The starting design is a 119-residue nanobody set against a DnaB-like helicase N-terminal domain-containing protein from unclassified Acidobacteriota. Every structure here is predicted, and every binding outcome is computed from those structures rather than measured.

Target: MPTREEILATEAKVLQAMCAGTPEGTVWDQGMLLLGAYPFQDVIHQLIFDTLQEINTDLPAVIRQQLAARLTRKGFPAVDTEKFLAASVLAGEEAVALMKKLREWSRGEVRPDATVR

Starting nanobody: QVQLVESGGGLVQAGGSLRLSCAASGSISSFNSYGWYRQAPGKQRELVAAINNGGSTLYADSVKGRFTISRDNAKNTVYLQMNSLKPGDTAVYYCNLRVLAGDDWGSYWGQGTQVTVSS

Predicted complex (target, then binder):
């Protein structure tokens, strides 16, 4: 079972990878597919992901140009975007594996109730 | 299925206070995040405040120091305490919950509650 700290660190790495893009694959496309319904466990991570959806491009230069400006327009000028725009060291396959791990962890904390309301 | 029921809206004079509540039905997984959004006439819906299951909070600049989001996990309820209300806070306020409920991941919305702040 992952710690909360491990979950939050993994979320940050995935967002960094989506912002950085990879030459060999479409990390951004996989992030949107796999994490579109995932409830980020850091409120800032959720805000970043939602803003990436609004920008709707995997081009790192455009993301870098627009992310802080869009957050400011949305009323969040103090959000530190630099850590998400830092270079990612993950290969594209590693980033996608972390996305799948986040999904798996979100299921592992749910305890099914046999009596649904 | 998760359903959200909002309450606490109304008409209030500038400088006054209101407390919004949003009760979520059903079993709520520990992976969740609540948000309060608002939409004024002619404007896009905007995030006002968010709180995750660990209690970390985020506030839009326009409401910092005046609004407080909180949650009661035993009641599956999120609150928005709104103090020092201004006419510019006039909007329909929406509760949002992002959660994995059974096999369905999703973002769930209440129907909204009107807040009107008169000068």
């Amino acid at each position: 079972m992952p710690t909360r700290e491990e979950i939050l660190a993994t979320e940050a790495k995935v967002l960094q990878a989506m912002c950085a893009g990879t030459p060999e694959g479409t990390v951004w496309d996989q992030g949107m597919l796999l994490l579109g319904a995932y409830p980020f466990q850091d409120v800032i991570h959720q805000l970043i992901f939602d803003t990436l959806q609004e920008i709707n491009t995997d081009l790192p230069a455009v993301i870098r140009q627009q992310l802080a400006a869009r957050l400011t327009r949305k009323g969040f000028p103090a959000v530190d975007t630099e850590k998400f725009l830092a270079a990612s060291v993950l290969a594209g396959e590693e980033a996608v594996a972390l996305m799948k791990k986040l999904r798996e962890w979100s299921r592992g904390e749910v305890r099914p109730d046999a009596t649904v309301r | 299925q998760v359903q959200l029921v909002e309450s606490g809206g109304g008409l209030v004079q500038a400088g006054g206070s209101l407390r919004l509540s949003c009760a979520a039905s059903g079993s709520i997984s520990s992976f969740n995040s609540y948000g309060w959004y608002r939409q004024a006439p002619g404007k896009q819906r905007e995030l006002v405040a968010a709180i995750n299951n660990g209690g970390s909070t985020l506030y839009a600049d326009s409401v910092k120091g005046r609004f407080t989001i909180s949650r009661d996990n035993a009641k599956n309820t999120v609150y928005l305490q709104m103090n020092s209300l201004k006419p510019g806070d006039t909007a329909v306020y929406y509760c949002n919950l992002r959660v994995l409920a059974g096999d369905d991941w999703g973002s769930y919305w209440g129907q909204g509650t009107q807040v009107t702040v008169s000068s």

Numbering runs sequentially along each chain, with no antibody scheme. In the binder's CDR1 loop, F31 nestles among the target's I7, Y38, P39, Q41, W105 and S106. CDR2 and nearby framework residues cover the target's V43 and F76, while R98 in CDR3 forms a salt bridge with the target's D50.

The first mutant combines Y59R and W105F. The binder's Y59 only grazes target F76, and its W105 rests on target A37 and R103. Carrying both changes, the binder is predicted to attach far more firmly, and this becomes the running best. R59 remains peripheral, while F105 keeps the old contacts and adds target Y38, P39 and S106. The smaller ring may fit better, though neither change is tested alone.

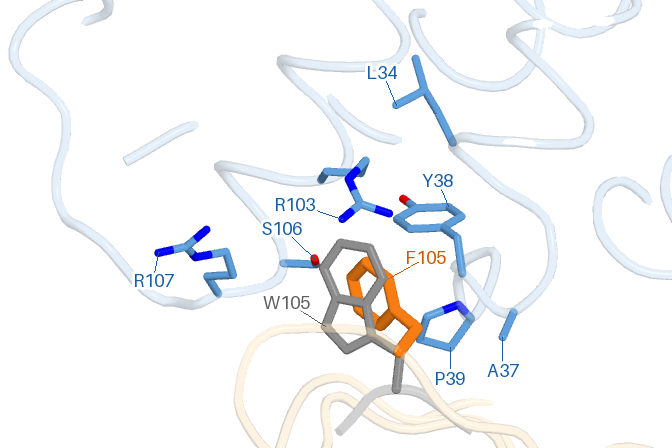
W105F near target A37, Y38, P39 and R103, with the old side chain gray, the new one orange and target residues blue. These views use one predicted model apiece and draw its polar contacts as dashes; the text follows the consensus of the predictions, so the two can differ.

Next come G54E and R59M, at positions that brush target R4 and F76, respectively. Predicted binding drops sharply. E54 gains a salt bridge with R4 and M59 stays marginal, but the binder's N52 loses its packing against target V43. The new charge pair may come at the cost of disturbing CDR2, where glycine allows unusual backbone angles.

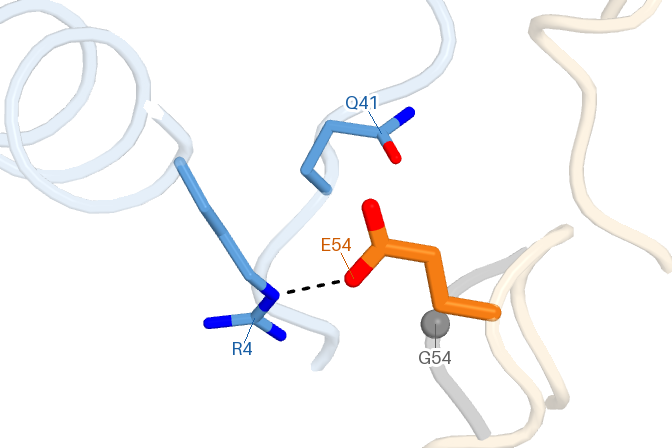
G54E beside target R4 and Q41.

F31D and F105W alter two rings that both touch target Y38, P39 and S106. This form is expected to grip far less tightly, and it has no reliable placement. Tryptophan already sat at binder position 105 in the starting interface, so suspicion falls mainly on D31, which would put a charge in a largely nonpolar spot.

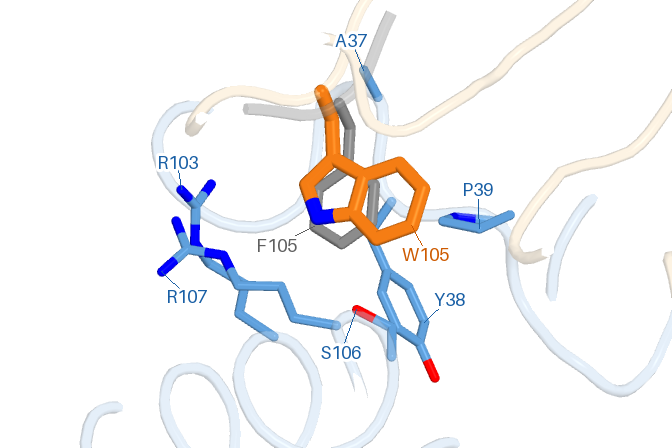
F105W among target A37, Y38, P39 and R103.

F31Y and S33N change the CDR1 ring beside target Y38 and a serine resting on target P39. Against the running best, this mutant is predicted to bind tighter, and both changes carry forward. Y31 keeps the ring's contacts, touches target W105 and hydrogen-bonds to Y38. N33 hydrogen-bonds to target Q46 and the backbone of F40. Both plausibly help by finding polar partners within easy reach.

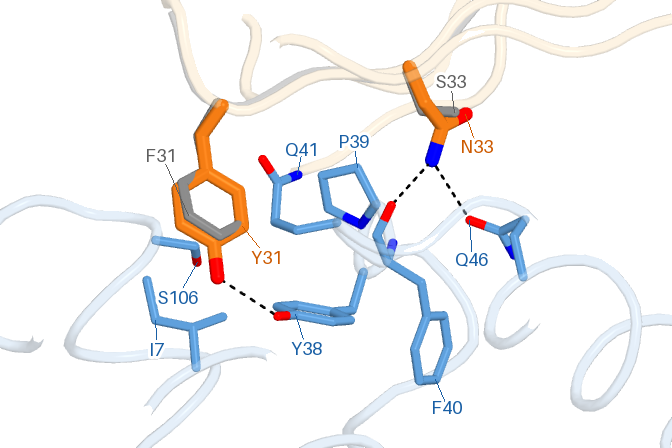
F31Y and S33N with target Y38, P39, F40 and Q46.

Y31D and N32T replace that tyrosine and a neighbor that skims target P39 and Q41. Engineered into the running best, they greatly loosen modelled binding. No dependable pose emerges, but trading a well-packed ring for aspartate is again the likely problem.

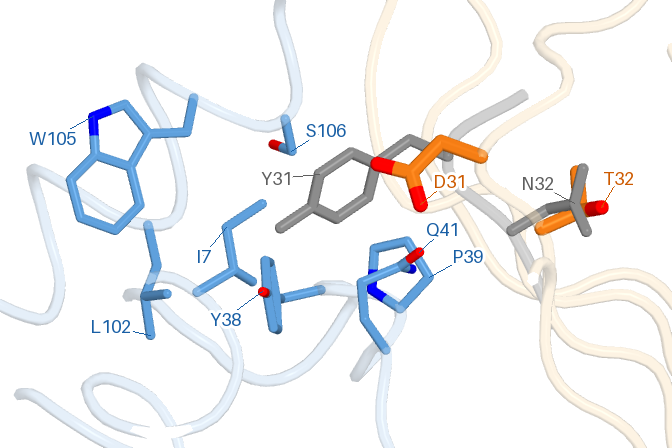
Y31D and N32T laid onto the earlier design's pose, near target Y38, P39 and Q41.

R59L and R98M remove two arginines. The first hardly reaches target F76, while the second lies against target P39 and Q46 and pairs with D50. With these changes, the binder is expected to attach far less firmly. Its position is uncertain, though methionine's inability to form the salt bridge offers a reasonable explanation.

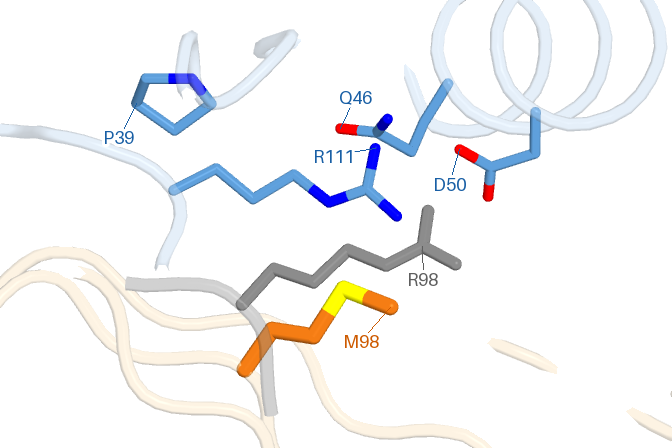
R98M near target P39, Q46 and D50.

L58G and R98K change the same partner of D50, along with a leucine touching target V43, L47 and F76. Computed binding falls steeply. G58 retains only a faint contact with V43, and K98 packs against target P39 and Q46 without the salt bridge. Either loss could matter, and a positive charge alone apparently cannot reproduce arginine's reach and geometry.

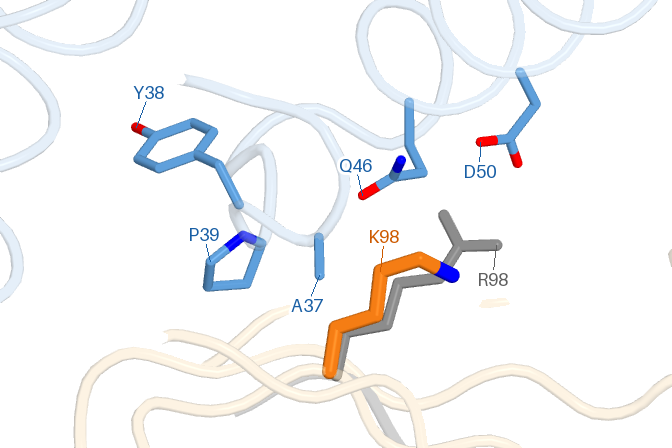
R98K alongside target P39, Q46 and D50.

V99I enlarges a binder residue that just brushes target P39. This form is predicted to grip about as tightly, so the running best keeps valine. Isoleucine makes the same glancing contact, suggesting that its extra carbon finds little to do.

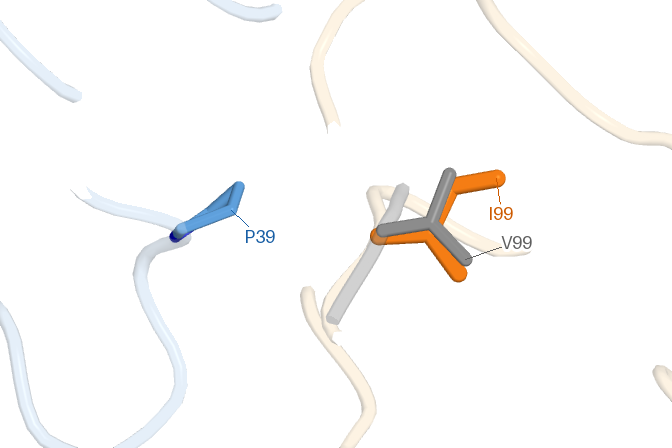
V99I beside target P39.

N33T and R98N alter the residues bonded to target F40 and Q46 and to target D50, respectively. Compared with the running best, the mutant binds far more weakly in the prediction. There is no trustworthy pose to inspect, but asparagine cannot make a salt bridge, and threonine may fall short of N33's partners.

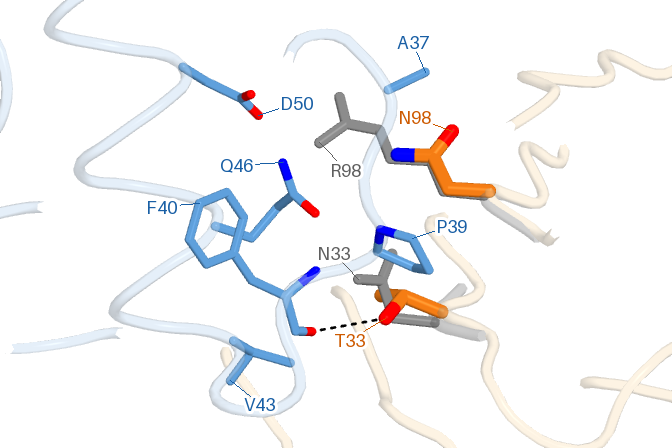
R98N and N33T with target F40, Q46 and D50.

N33F revisits the partner of target F40 and Q46, while D103Q changes a residue whose backbone hydrogen-bonds to target R107. Together they loosen predicted binding severely, leaving the placement unresolved. Phenylalanine cannot supply N33's side-chain hydrogen bonds and may crowd the site, although D103Q could also contribute.

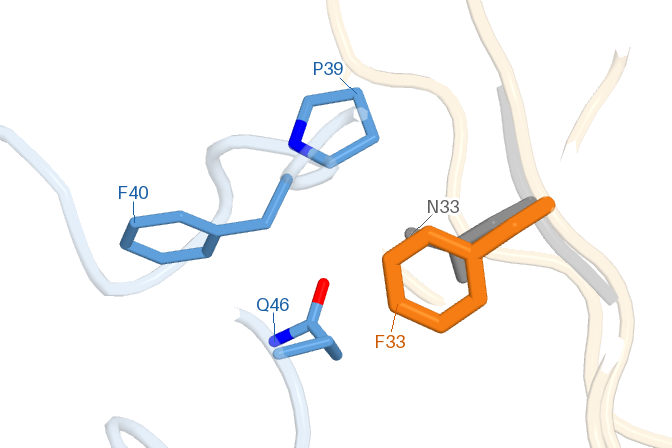
N33F laid onto the earlier design's pose, near target P39, F40 and Q46.

L58Y and L100S replace two leucines, one on target V43, L47 and F76, the other on target R107. Carrying them, the binder is predicted to hold far less firmly. Y58 trades target L47 for I44 and V79, and S100 hydrogen-bonds to the backbone of target S106. The binder's D103 swaps its backbone bond to R107 for a salt bridge. These new contacts seem a poor substitute for the leucines' fit.

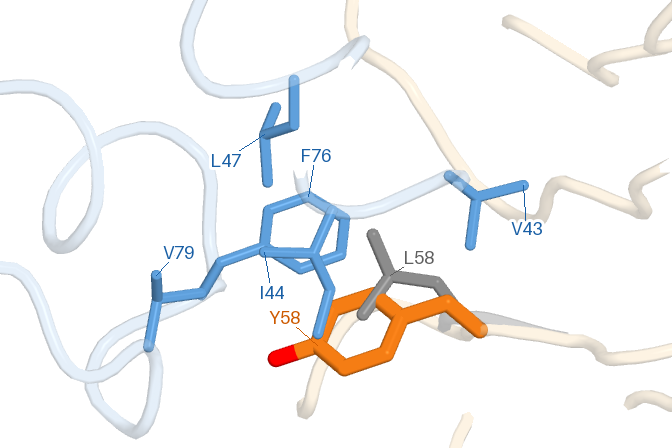
L58Y among target V43, I44, L47, F76 and V79.

Y31R and F105P replace both binder rings flanking target P39. Expected binding drops a long way, with no convincing pose. Losing aromatic packing is a likely cause, and proline may also distort CDR3.

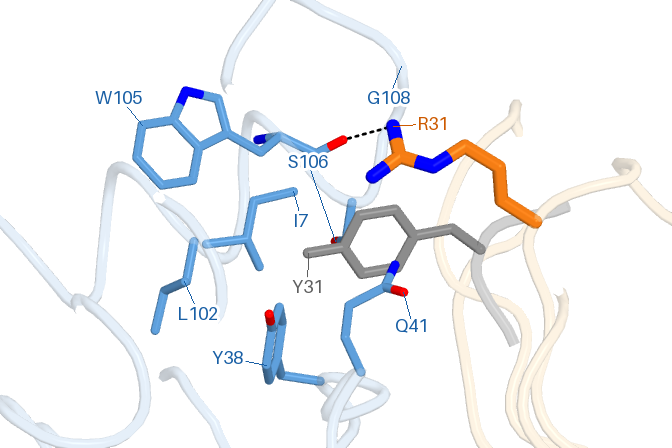
Y31R near target I7, Y38, Q41 and W105.

N52S shortens a residue that touches target V43 and hydrogen-bonds to the backbone of target Q41. The N52S form is predicted to grip more tightly and becomes the running best. Serine keeps the hydrogen bond and packs against Q41, while the binder's S56 gains a hydrogen bond to V43's backbone. The smaller side chain probably lets CDR2 settle more snugly.

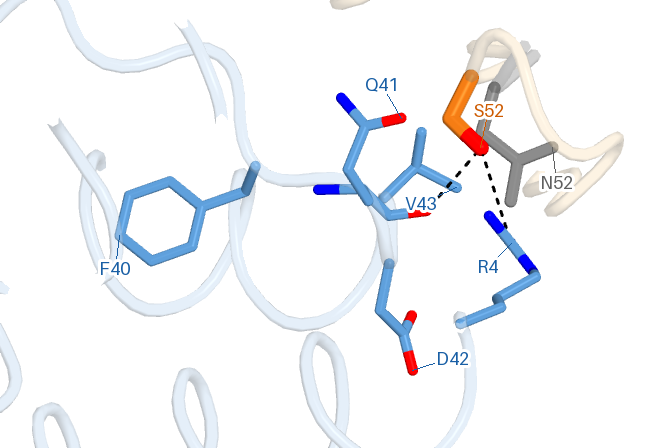
N52S beside target Q41, D42 and V43.

S52E and S56M change the serines bonded to the target backbone at Q41 and V43. Set against the running best, this mutant is computed to bind much more weakly. E52 pairs with target R4 and bonds to V43's backbone, but sits near the negatively charged target D42. M56 finds no lasting contact. The binder shifts, and its Y31 leaves target Y38 and P39 for R4. Added bulk and charge repulsion may be pushing the interface out of register.

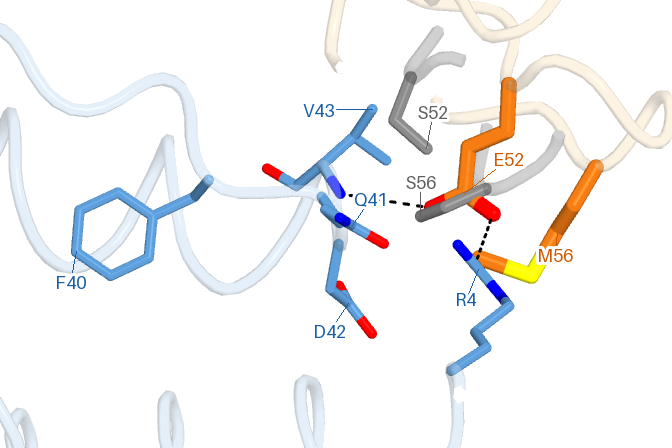
S52E and S56M with target R4, Q41, D42 and V43.

D103A trims the binder residue whose backbone bonds to target R107. Built into the running best, it greatly loosens predicted binding and yields no reliable pose. The contacts don't explain this, since alanine retains the backbone. The aspartate may help shape CDR3 or attract the nearby arginine.

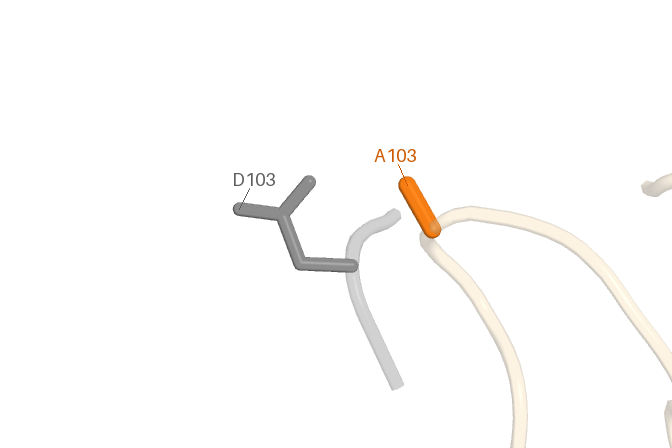
D103A laid onto the earlier design's pose, with no target residue close enough to draw.

N33D and L100Q alter the asparagine bonded to target F40 and Q46 and the leucine against target R107. With both, the binder is expected to attach far less firmly. It adopts a different pose, with D33 paired to target R4 and Q100 grazing target P2, R4 and Q41. The added charge, the lost nonpolar contact or both may undermine the original arrangement.

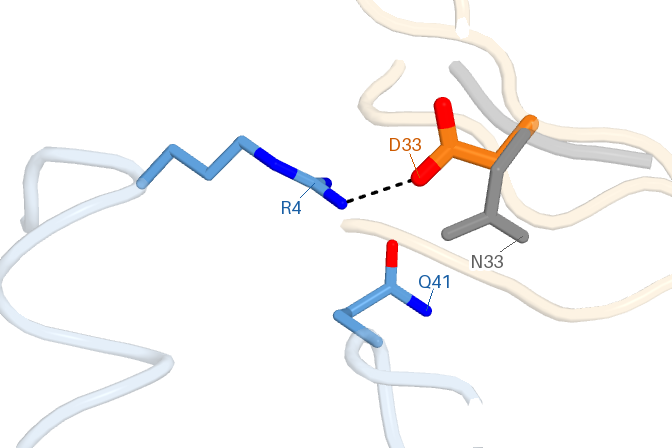
N33D near target R4 and Q41, with the old binder laid onto the new pose.

The best design overall carries F31Y, S33N, N52S, Y59R and W105F, and is predicted to bind far better than the start, with a confidently modelled interface.

Final nanobody: QVQLVESGGGLVQAGGSLRLSCAASGSISSYNNYGWYRQAPGKQRELVAAISNGGSTLRADSVKGRFTISRDNAKNTVYLQMNSLKPGDTAVYYCNLRVLAGDDFGSYWGQGTQVTVSS

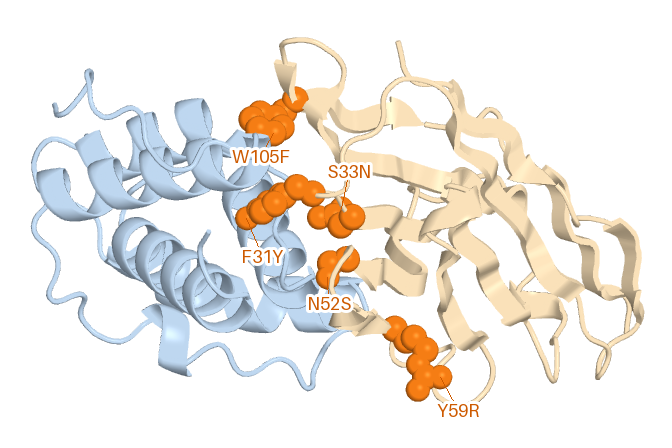
The whole final complex, with the target pale blue, the binder pale orange and side chains that differ from the start as orange spheres.

For this target, the predictions favor aromatic rings on either side of its P39, with tyrosine at binder position 31 and phenylalanine at 105. They favor small, neutral hydrogen-bonding residues (the binder's N33, S52 and S56) along the target backbone from F40 to V43. They also favor keeping binder R98 opposite target D50, leucines at binder positions 58 and 100, and aspartate at 103, though much of this evidence comes from paired changes.

The predictions disfavor charge at binder position 31 and bulk or charge at 33 and 52. They also argue against chasing the target's R4, since every mutant that gains a salt bridge to it loses other contacts and is predicted to bind far more weakly.